User: The target is a DUF1330 domain-containing protein from Bacteria, possibly one domain of it, and the binder is a nanobody.
Target sequence: MKAYWIALYKRIDSQENLKNYGAKVTGIIKSYGGKPLVRGGKFETLEGETYPRTVIWEFPNYEQAMKCHDSKEYQDGWAIARDTTERNLQIVEGFSTE
Starting nanobody sequence: EVQLVESGGGLVQPGGSLRLSCTASGMDEYADLMGWYRQAPGNQRELAATITRRGHTNYADSVKGRFTISRDKNTVYLQMNSLKPEDTAVYYCHLYYYEEEDDFYVYWGQGTQVTVSS

Computed backbone of the complex, before any changes:
């Protein structure tokens, strides 16, 4: 079953740091089979809390998404933006699409 | 080039009111999000109030019912009523928008001091 990496950004102090993080990790995420579905596109909040930026990656399965997140390479990349960014990040297993 | 022009702020007694404003110049489009975050000494910058393109508002629990954010295009206003000493902070105008080709932009104002003291 596919899995989804869903990042909801609450506060971005430094666009430079976040862009550098993105440049560092995009290839890493793709090497674990990640495909970008949403990368901060135009949004509106209709109910609840507002998140200025939403990022969604699709992975081949839950285990690959978790391995990507827990990898040293990914975590080294996240460190670039970690101290200037606040986000919720969740990995969620999808449903069968067969 | 986008620039944020902030105004308002100052010193006020507890229970008083202030109105902040912020205009984003140099933009051809409306921002996806505008508002204020605030920072007291020794703390991280925290949400105070934001407003989306269609007018959806988001407030910190500590200011709900006392602060009102509103927006006219790329000018945003924060009406701050019933001010408390705990509201003392530097208020930073904030703007986010997404542009084509997965580009995004985050701008912060220079900060406006609000001091609530007897």
């Amino acid at each position: 079953m596919k899995a989804y990496w869903i990042a909801l950004y609450k506060r971005i102090d430094s666009q430079e740091n976040l862009k550098n993080y993105g440049a560092k990790v995009t290839g890493i995420i793709k090497s674990y089979g990640g495909k970008p579905l949403v990368r901060g596109g135009k949004f509106e909040t209709l109910e609840g809390e507002t998140y200025p930026r939403t990022v969604i990656w699709e992975f081949p399965n839950y285990e690959q998404a978790m391995k990507c997140h827990d990898s040293k390479e990914y975590q080294d990349g996240w460190a670039i933006a970690r101290d200037t960014t606040e986000r919720n990040l969740q990995i969620v297993e999808g449903f069968s699409t067969e | 080039e986008v620039q944020l022009v902030e105004s308002g702020g100052g010193l006020v007694q507890p229970g008083g009111s202030l109105r902040l404003s912020c205009t984003a110049s140099g933009m051809d489009e409306y921002a996806d999000l505008m508002g204020w975050y605030r920072q007291a000494p020794g703390n991280q910058r925290e949400l105070a109030a934001t407003i989306t393109r269609r007018g959806h508002t988001n407030y910190a629990d500590s200011v709900k019912g006392r602060f009102t954010i509103s927006r006219d295009k790329n000018t945003v206003y924060l009406q701050m009523n019933s001010l408390k000493p705990e509201d003392t902070a530097v208020y930073y105008c904030h703007l986010y928008y997404y542009e084509e080709e997965d580009d995004f932009y985050v701008y912060w104002g220079q900060g406006t001091q609000v001091t609530v003291s007897s």

Advisor: Structures and outcomes here are all computed by a structural model, not measured, so treat every effect as likely but unverified. Numbering runs sequentially along each chain shown, not by an antibody scheme.

User: Take T52K and R54D, both in CDR2. In the starting design, the binder's Thr52 hydrogen-bonds to the target's Glu44, and Arg54 lies against that same glutamate, with a backbone hydrogen bond to it. How does the variant do?

Advisor: It ranks lower than the starting design, which stays the current lead. The model no longer places these two residues confidently on the target. A likely reason is charge: Asp54 brings a negative side chain towards the target's negative Glu44. The two replacements are not separated.

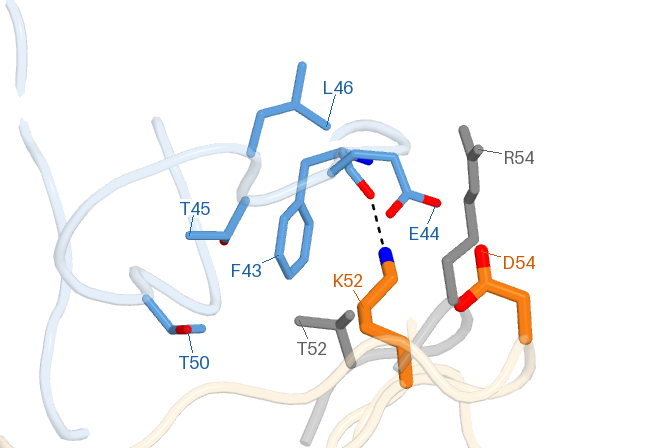
T52K and R54D in close-up, with old side chains gray, new ones orange and the target's residues, including Glu44 and Thr50, blue. Here and below, any dashes link polar atoms that lie close in one sampled model; some don't hold up in repeat predictions, and the text doesn't count them.

User: What about Y98K with Y105N, in CDR3? The binder's Tyr98 rests on the target's Gly40 and Gly41, while Tyr105 only grazes Gln15 and Lys19.

Advisor: The pair is predicted to be harmless: it ranks level with the current lead, which is kept. Lys98 still touches the target's Gly40 and hydrogen-bonds to the backbone of Arg39. Asn105 makes only slight contact with Gln15. The binder's Phe104 and Trp108 each lose a hydrogen bond, so the new polar contact may simply offset those losses.

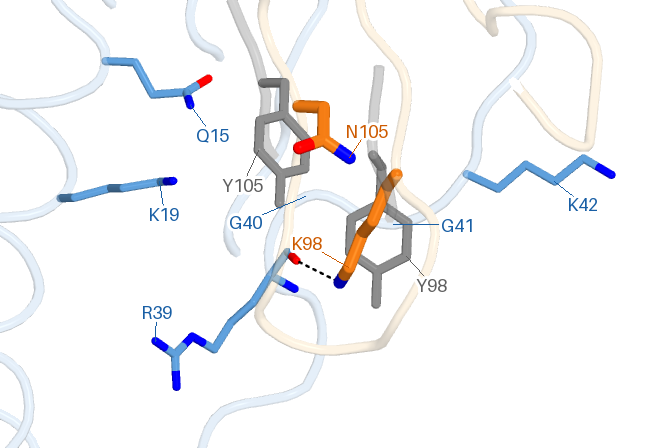
Y98K and Y105N in close-up beside the target's Gln15, Lys19, Arg39, Gly40 and Gly41.

User: Now four together: R54T and H56L in CDR2, Y96N and Y98R in CDR3. Arg54 sits by the target's Glu44. His56 lies against Thr45 and Glu47 and hydrogen-bonds to the backbone of Thr45 and Gly48. Tyr96 touches Phe43, Pro52 and Arg53 and bonds to Gly40's backbone; Tyr98 covers the two glycines.

Advisor: This variant falls far behind in the prediction, and the current lead stands. None of the four new side chains gets a dependable position against the target. Leucine cannot replace histidine's side-chain hydrogen bonds, which is a probable cost, but the combination hides each replacement's share.

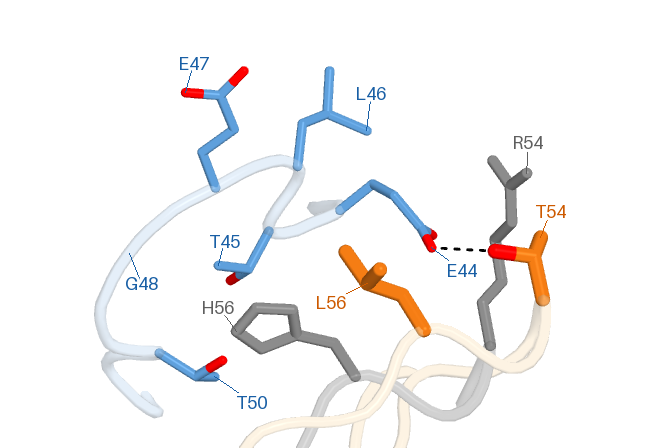
H56L and R54T in close-up beside the target's Glu44, Thr45, Glu47 and Gly48.

User: And D32T in CDR1 with Y98L, D102N and V106I in CDR3? Asp32 touches the target's Phe43, Tyr98 the glycines and Asp102 Arg39. Val106 lies against Ile12 and Gln15, with a backbone hydrogen bond to Gln15.

Advisor: There is no real change in rank, so the current lead remains. Thr32 still meets the target's Phe43, and Ile106 keeps all of valine's contacts. Leu98 shifts to Gly41 and Lys42, while Asn102 adds a hydrogen bond to Arg39's backbone. The binder's Tyr96 loses contact with Phe43 and Arg53. Most replacements here are close in size to the originals, which probably helps the interface tolerate them.

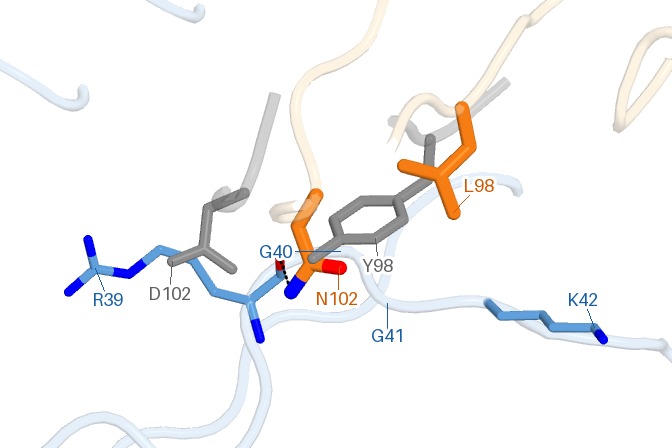
Y98L and D102N in close-up beside the target's Arg39, Gly40, Gly41 and Lys42.

User: Consider T52I, R54M, D102R and F104P. The first two positions face the target's Glu44, and Asp102 touches Arg39. Phe104, in CDR3, spreads over Gln15, Leu18, Lys19 and Arg53, with a backbone hydrogen bond to Lys19.

Advisor: Predicted affinity is much lower, and the current lead is unchanged. The model loses confidence in where all four residues sit. Arg102 puts a positive charge near the target's positive Arg39, a likely source of repulsion, though the other three replacements could contribute just as much.

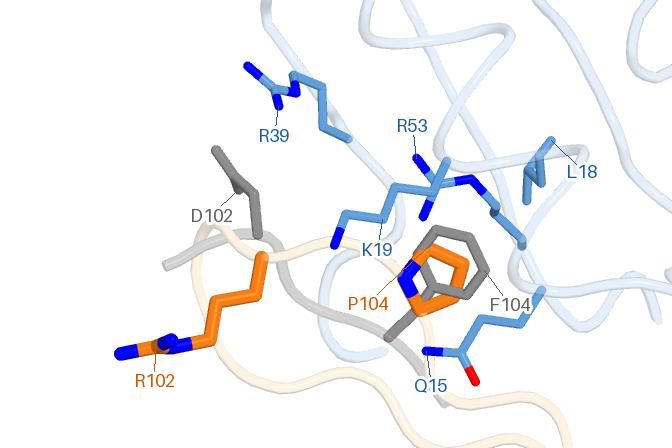
F104P and D102R in close-up beside the target's Gln15, Leu18, Lys19, Arg39 and Arg53.

User: How about N58Q in CDR2 with F104Q in CDR3? Asn58 touches the target's Thr50, and Phe104 has the broad contacts just described.

Advisor: Predicted to be harmless: the variant ranks about equal, and the current lead is retained. Gln58 hydrogen-bonds to Thr50's backbone and touches Glu49. Gln104 keeps only Gln15, but the binder's Tyr105 picks up Gln15 and Leu18, and Asp103 gains a backbone hydrogen bond to Gln15. Those neighbouring contacts may make up for the lost ring.

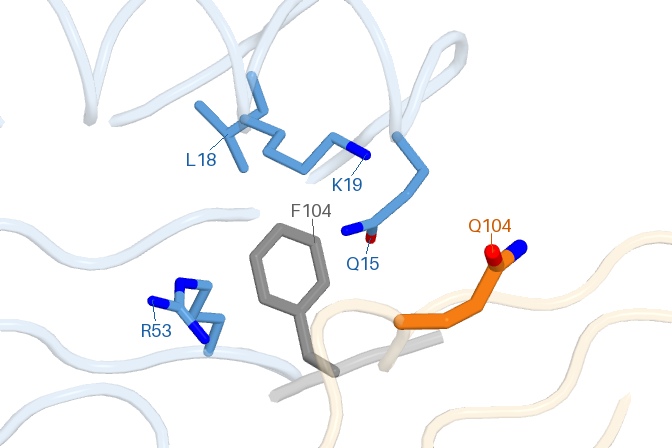
F104Q in close-up beside the target's Gln15, Leu18, Lys19 and Arg53.

User: R53N in CDR2 and V106Y in CDR3? Arg53 sits near the target's Lys42, a like charge, and Val106 touches Ile12 and Gln15.

Advisor: The variant comes out behind, so neither replacement is carried forward. Neither new residue is placed with confidence. Removing a like-charge encounter might have been expected to help, so the more likely problem is tyrosine's bulk where valine fitted. That remains a guess, since the two were changed together.

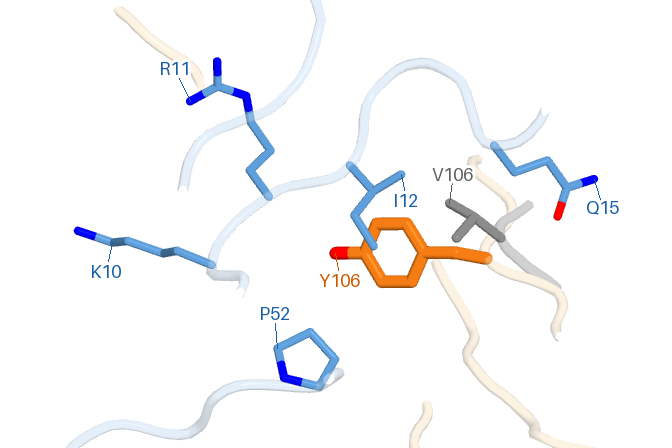
V106Y in close-up beside the target's Lys10, Arg11, Ile12, Gln15 and Pro52.

User: Next, L33F in CDR1, H56L in CDR2, and Y96K and Y98V in CDR3. Leu33 contacts the target's Thr50 and Pro52; the other three have the contacts already given.

Advisor: It ranks far lower, leaving the current lead in place. No trustworthy arrangement emerges for the four replaced residues. Lys96 would bring a positive charge to a spot beside the target's Arg53, which probably hurts, but the blame cannot be divided.

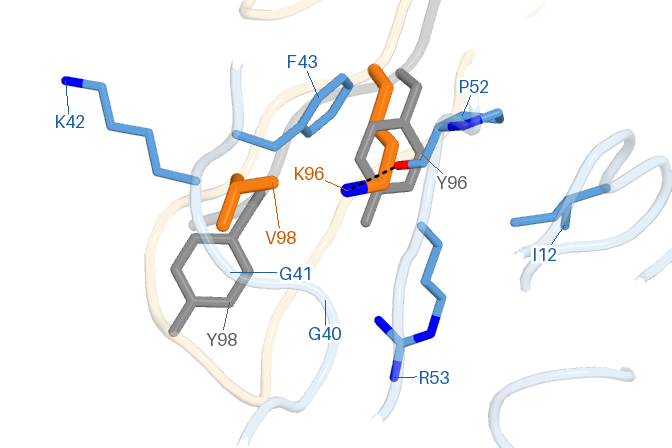
Y96K and Y98V in close-up beside the target's Ile12, Gly40, Gly41, Phe43, Pro52 and Arg53.

User: Same two CDR3 positions, different chemistry: Y96F and Y98N. Tyr96 has its ring contacts and a hydrogen bond to Gly40's backbone, and Tyr98 lies on Gly40 and Gly41.

Advisor: This one comes out ahead in the prediction and becomes the current lead, carrying both replacements. Phe96 rests on the target's Ile12, Pro52 and Arg53. Asn98 stays on both glycines and hydrogen-bonds to Arg53 and to the backbone of Gly41 and Pro52. The binder's Asn58 also gains hydrogen bonds to Gly48 and Thr50. Asparagine's small, polar side chain probably suits this mix of backbone and arginine, though the pair is untested apart.

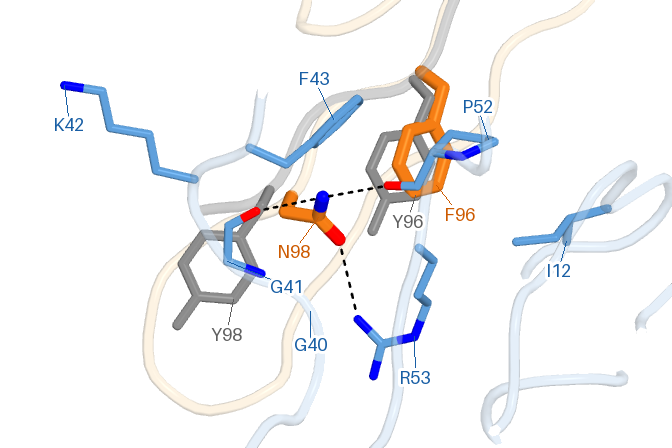
Y98N and Y96F in close-up beside the target's Ile12, Gly40, Gly41, Pro52 and Arg53.

User: From that lead, try H56Y, F96D, N98M and V106P. His56 and Val106 have their original contacts; Phe96 and Asn98 have the ones just described.

Advisor: The variant is predicted to be very harmful, and the lead holds. The model has no firm placement for any of the four. Aspartate has no ring to lay on the target's Ile12 and Pro52, one likely loss among several possible ones.

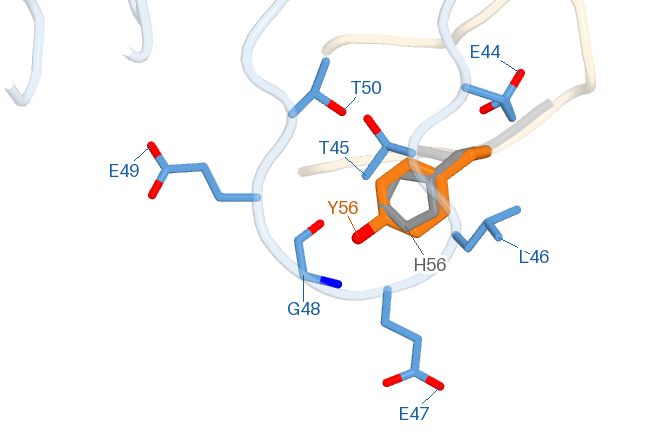
H56Y laid onto the earlier design's pose, beside the target's Glu44, Thr45, Glu47, Gly48 and Thr50.

User: What of D32F, H56T, F96I and D102E? In the lead, Asp102 forms salt bridges with the target's Arg39 and Arg53, while Asp32 touches Phe43.

Advisor: It drops far behind, and nothing is carried forward. Phe32 actually gains contacts, reaching the target's Gly41, Lys42 and Phe43. Thr56, however, only hydrogen-bonds to Glu44, Ile96 keeps just Pro52, and Glu102 keeps Arg39 but not Arg53. Isoleucine is smaller than phenylalanine and has no ring, which probably explains its narrower contact; the overall drop has no single proven cause.

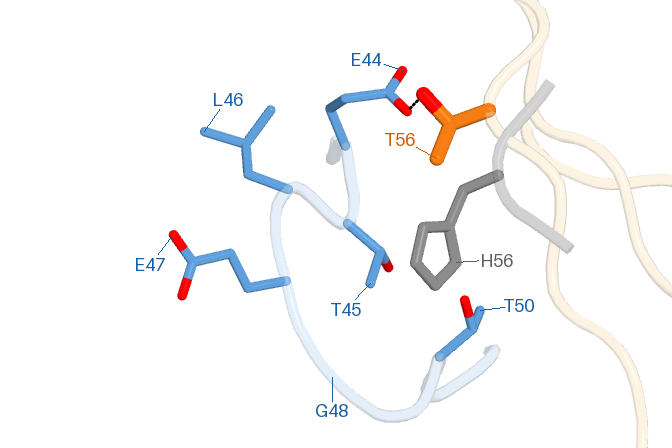
H56T in close-up beside the target's Glu44, Thr45, Glu47, Gly48 and Thr50.

User: N58Y, D102E, D103W and F104K? Asn58 hydrogen-bonds to the target's Thr50 and to the backbone of Gly48 and Thr50, and touches Glu49. Asp103 has a salt bridge with Lys19, and Phe104 covers its usual patch.

Advisor: Predicted affinity is far lower, so the current lead survives. Tyr58 retains only Glu49. Trp103 lies against the target's Leu18, Lys19 and Gly22, but the salt bridge is gone, and Lys104 has just a faint contact with Gln15. Near the positive Lys19, trading a negative side chain for a neutral one and adding a lysine is probably unfavorable. Glu102 and Tyr58 may matter too.

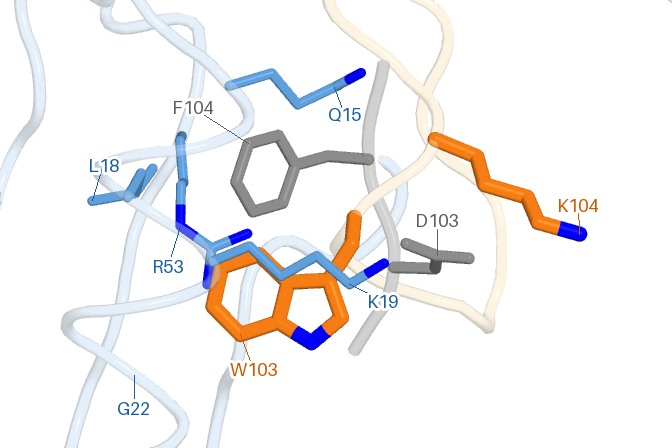
F104K and D103W in close-up beside the target's Gln15, Leu18, Lys19, Gly22 and Arg53.

User: F96W with V106T, both in CDR3? Phe96 rests on the target's Ile12, Pro52 and Arg53, and Val106 on Ile12 and Gln15.

Advisor: The pair ranks far lower; the lead is unaltered. Trp96 keeps phenylalanine's contacts and adds a hydrogen bond to Pro52's backbone. Thr106 keeps only its backbone bond to Gln15. The binder's Asn98 loses Gly40 and its hydrogen bond to Arg53, perhaps because the larger tryptophan crowds it.

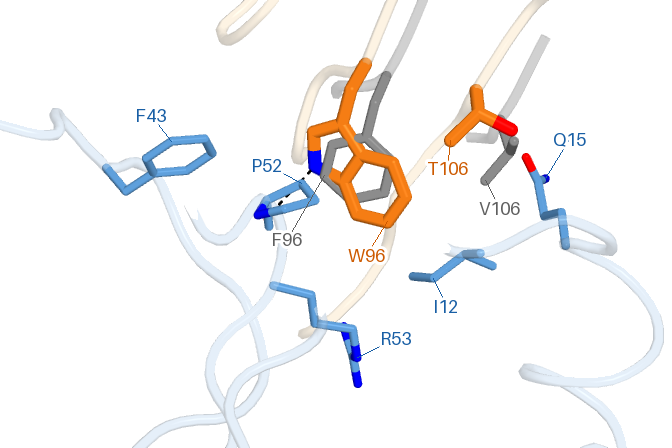
F96W and V106T in close-up beside the target's Ile12, Gln15, Phe43, Pro52 and Arg53.

User: F96W again, this time with N58T, D103T and Y105F? Asn58 bonds around the target's Thr50, Asp103 pairs with Lys19, and Tyr105 has only slight contact with Gln15 and Lys19.

Advisor: This also comes out behind, though by less than the previous variant, and the lead stays. Trp96 again matches phenylalanine's contacts while Asn98 loses both glycines. Thr58 keeps one hydrogen bond to Thr50, Phe105 still only brushes Gln15, and Thr103 has no lasting contact. Threonine's lack of charge probably costs the attraction to Lys19, but four changes are mixed here.

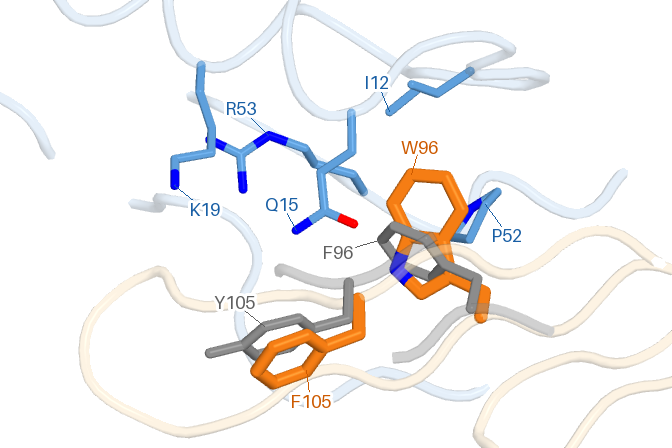
F96W and Y105F in close-up beside the target's Ile12, Gln15, Lys19, Pro52 and Arg53.

User: N98S and F104L? Asn98 holds the glycines, Pro52 and Arg53, and Phe104 covers Gln15, Leu18, Lys19 and Arg53.

Advisor: Predicted to be strongly harmful, so both are dropped. Ser98 is left with one hydrogen bond, to Gly40's backbone. Leu104 touches only Gln15 and Arg53, and the binder's Asp103 loses its salt bridge with Lys19. Both new side chains are smaller than the old, which likely leaves part of the surface uncovered.

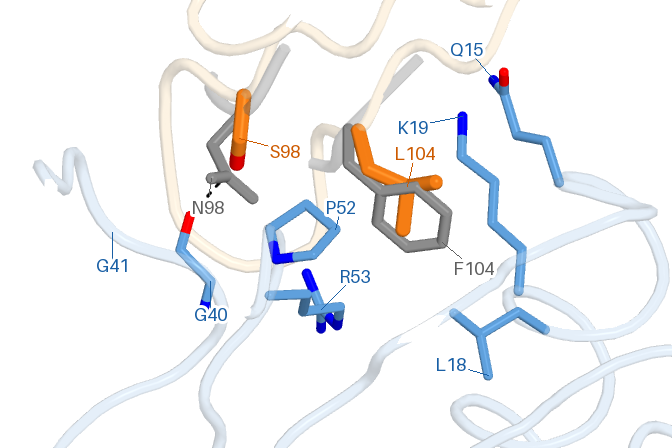
F104L and N98S in close-up beside the target's Gln15, Leu18, Lys19, Gly40, Gly41, Pro52 and Arg53.

User: Just two: H56L and D102E. His56 makes contacts and side-chain hydrogen bonds around the target's Thr45, Glu47 and Gly48; Asp102 pairs with Arg39 and Arg53.

Advisor: The variant ranks far below the current lead, which is kept. Leu56 touches only Thr45, and the binder's Arg54 and Asn58 lose backbone-directed hydrogen bonds nearby. Glu102 still pairs with Arg39 but not Arg53. Leucine's nonpolar side chain probably cannot serve this polar stretch, though D102E may share the blame.

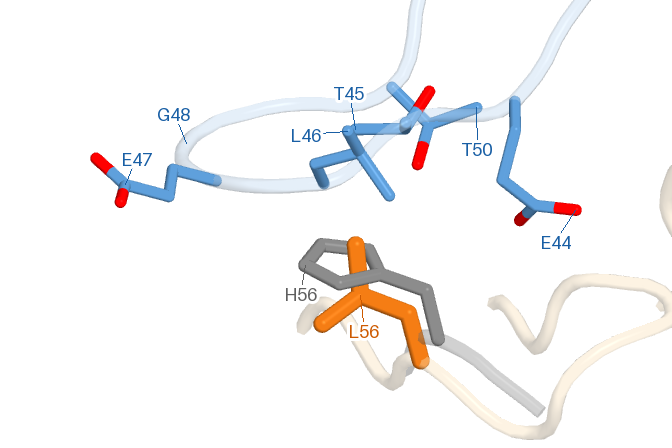
H56L in close-up beside the target's Glu44, Thr45, Glu47, Gly48 and Thr50.

User: R54Y in CDR2 and D102G in CDR3? Arg54 lies by the target's Glu44 with a backbone hydrogen bond, and Asp102 has those two salt bridges.

Advisor: It ranks higher and becomes the current lead, now with Tyr54 and Gly102. Tyr54 reproduces arginine's contacts with Glu44. Gly102 gives up the salt bridges and forms a backbone hydrogen bond to the target's Arg53, while Asn98 loses touch with Gly41. The listed contacts do not explain the gain, and the two effects are not isolated.

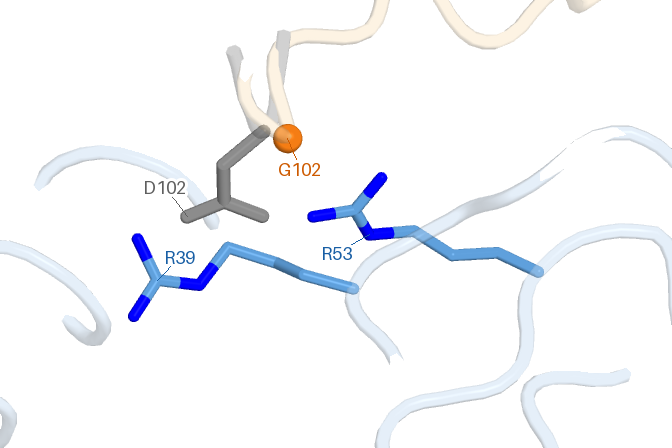
D102G in close-up beside the target's Arg39 and Arg53.

User: R53H and V106Q? Arg53 now has only marginal contact with the target's Glu44, and Val106 touches Ile12 and Gln15.

Advisor: Far behind in the prediction; the lead remains. His53 is as marginal as arginine was. Gln106 touches Ile12 and hydrogen-bonds to its backbone, and Asn98 regains Gly41, yet Trp108 loses its hydrogen bond to Asp13's backbone. These mixed contacts do not account for so large a drop.

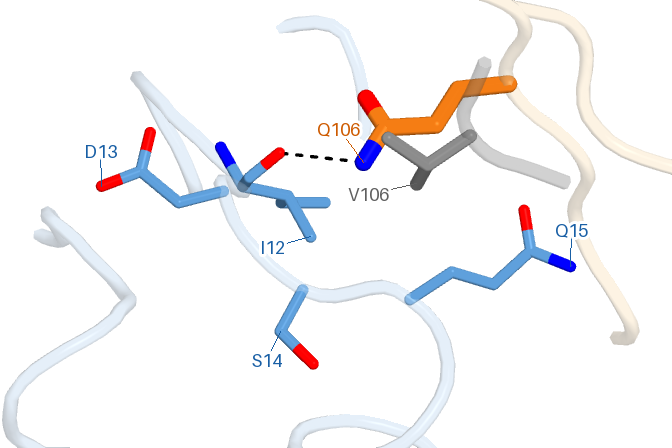
V106Q in close-up beside the target's Ile12, Asp13, Ser14 and Gln15.

User: Y54F, N58D, Y105G and V106A? Tyr54 lies by the target's Glu44, Asn58 touches Glu49 and hydrogen-bonds to Thr50, Tyr105 is peripheral, and Val106 contacts Ile12 and Gln15.

Advisor: The variant comes out ahead, and all four replacements join the lead. Phe54 still rests on Glu44 but without the backbone bond. Asp58 hydrogen-bonds to Thr50's side chain and backbone, and Gly105 stays peripheral. Ala106 keeps Ile12 and the backbone bond to Gln15. The binder's Phe104 gains Ile12, and Trp108 gains Arg11 and a bond to Ile12's backbone. Smaller side chains at 105 and 106 may let these neighbors settle closer, but no single change earns the credit.

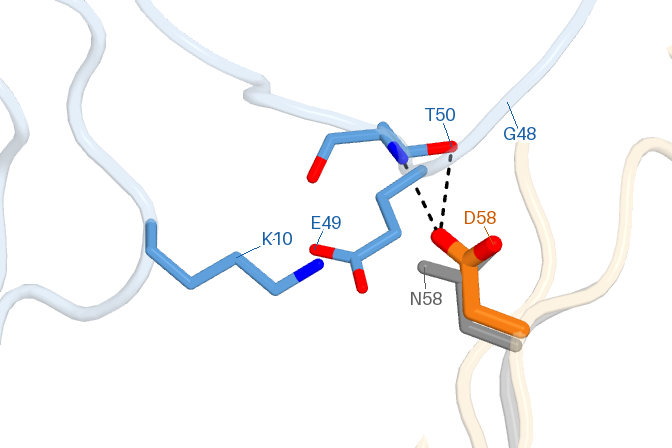
N58D in close-up beside the target's Lys10, Gly48, Glu49 and Thr50.

User: Which design is best overall, then?

Advisor: This last lead. It ranks far higher than the starting design, with a confidently predicted interface, and differs by R54F, N58D, Y96F, Y98N, D102G, Y105G and V106A.
Final nanobody sequence: EVQLVESGGGLVQPGGSLRLSCTASGMDEYADLMGWYRQAPGNQRELAATITRFGHTDYADSVKGRFTISRDKNTVYLQMNSLKPEDTAVYYCHLFYNEEEGDFGAYWGQGTQVTVSS

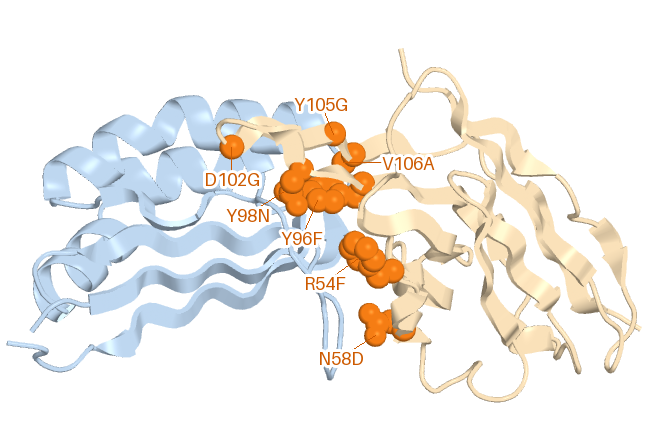
The whole final complex, with the target pale blue, the binder pale orange and the side chains that differ from the start shown as orange spheres.

User: So what does this target want from a binder?

Advisor: The predictions favor a CDR3 that fits closely. At 96, phenylalanine suits the target's Ile12, Pro52 and Arg53; every variant with tryptophan, isoleucine or a polar or charged residue there falls behind. At 98, asparagine serves the glycine loop and Arg53 best, although lysine and leucine were harmless in the starting design. Phe104 is worth keeping over Gln15, Leu18 and Lys19: glutamine was tolerated once, but variants with leucine, lysine or proline do badly. Asp103 offers Lys19 an opposite charge, and both variants that remove it rank lower.

Small residues appear in the best design at 102 and 106. Glycine at 102 accompanies a gain, whereas arginine or glutamate there always comes with a large drop. At 106, alanine is in the best design and isoleucine was harmless, while variants with tyrosine, proline, threonine or glutamine lose ground.

In CDR2, the predictions favor keeping His56 for the polar stretch around Thr45 and Gly48, since every variant replacing it falls far behind. They also favor aspartate at 58 for Thr50, and an aromatic at 54 beside Glu44, where aspartate, threonine and methionine all appear in losing variants. Leu33, Tyr37 and Trp108 complete the contact surface; of these only Leu33 was varied, in one poor combination.

Things to avoid are extra positive charge near Arg39 and Arg53, negative charge beside Glu44, and bulk at 106. Because replacements were always made together, each of these lessons is a tendency, not an isolated effect.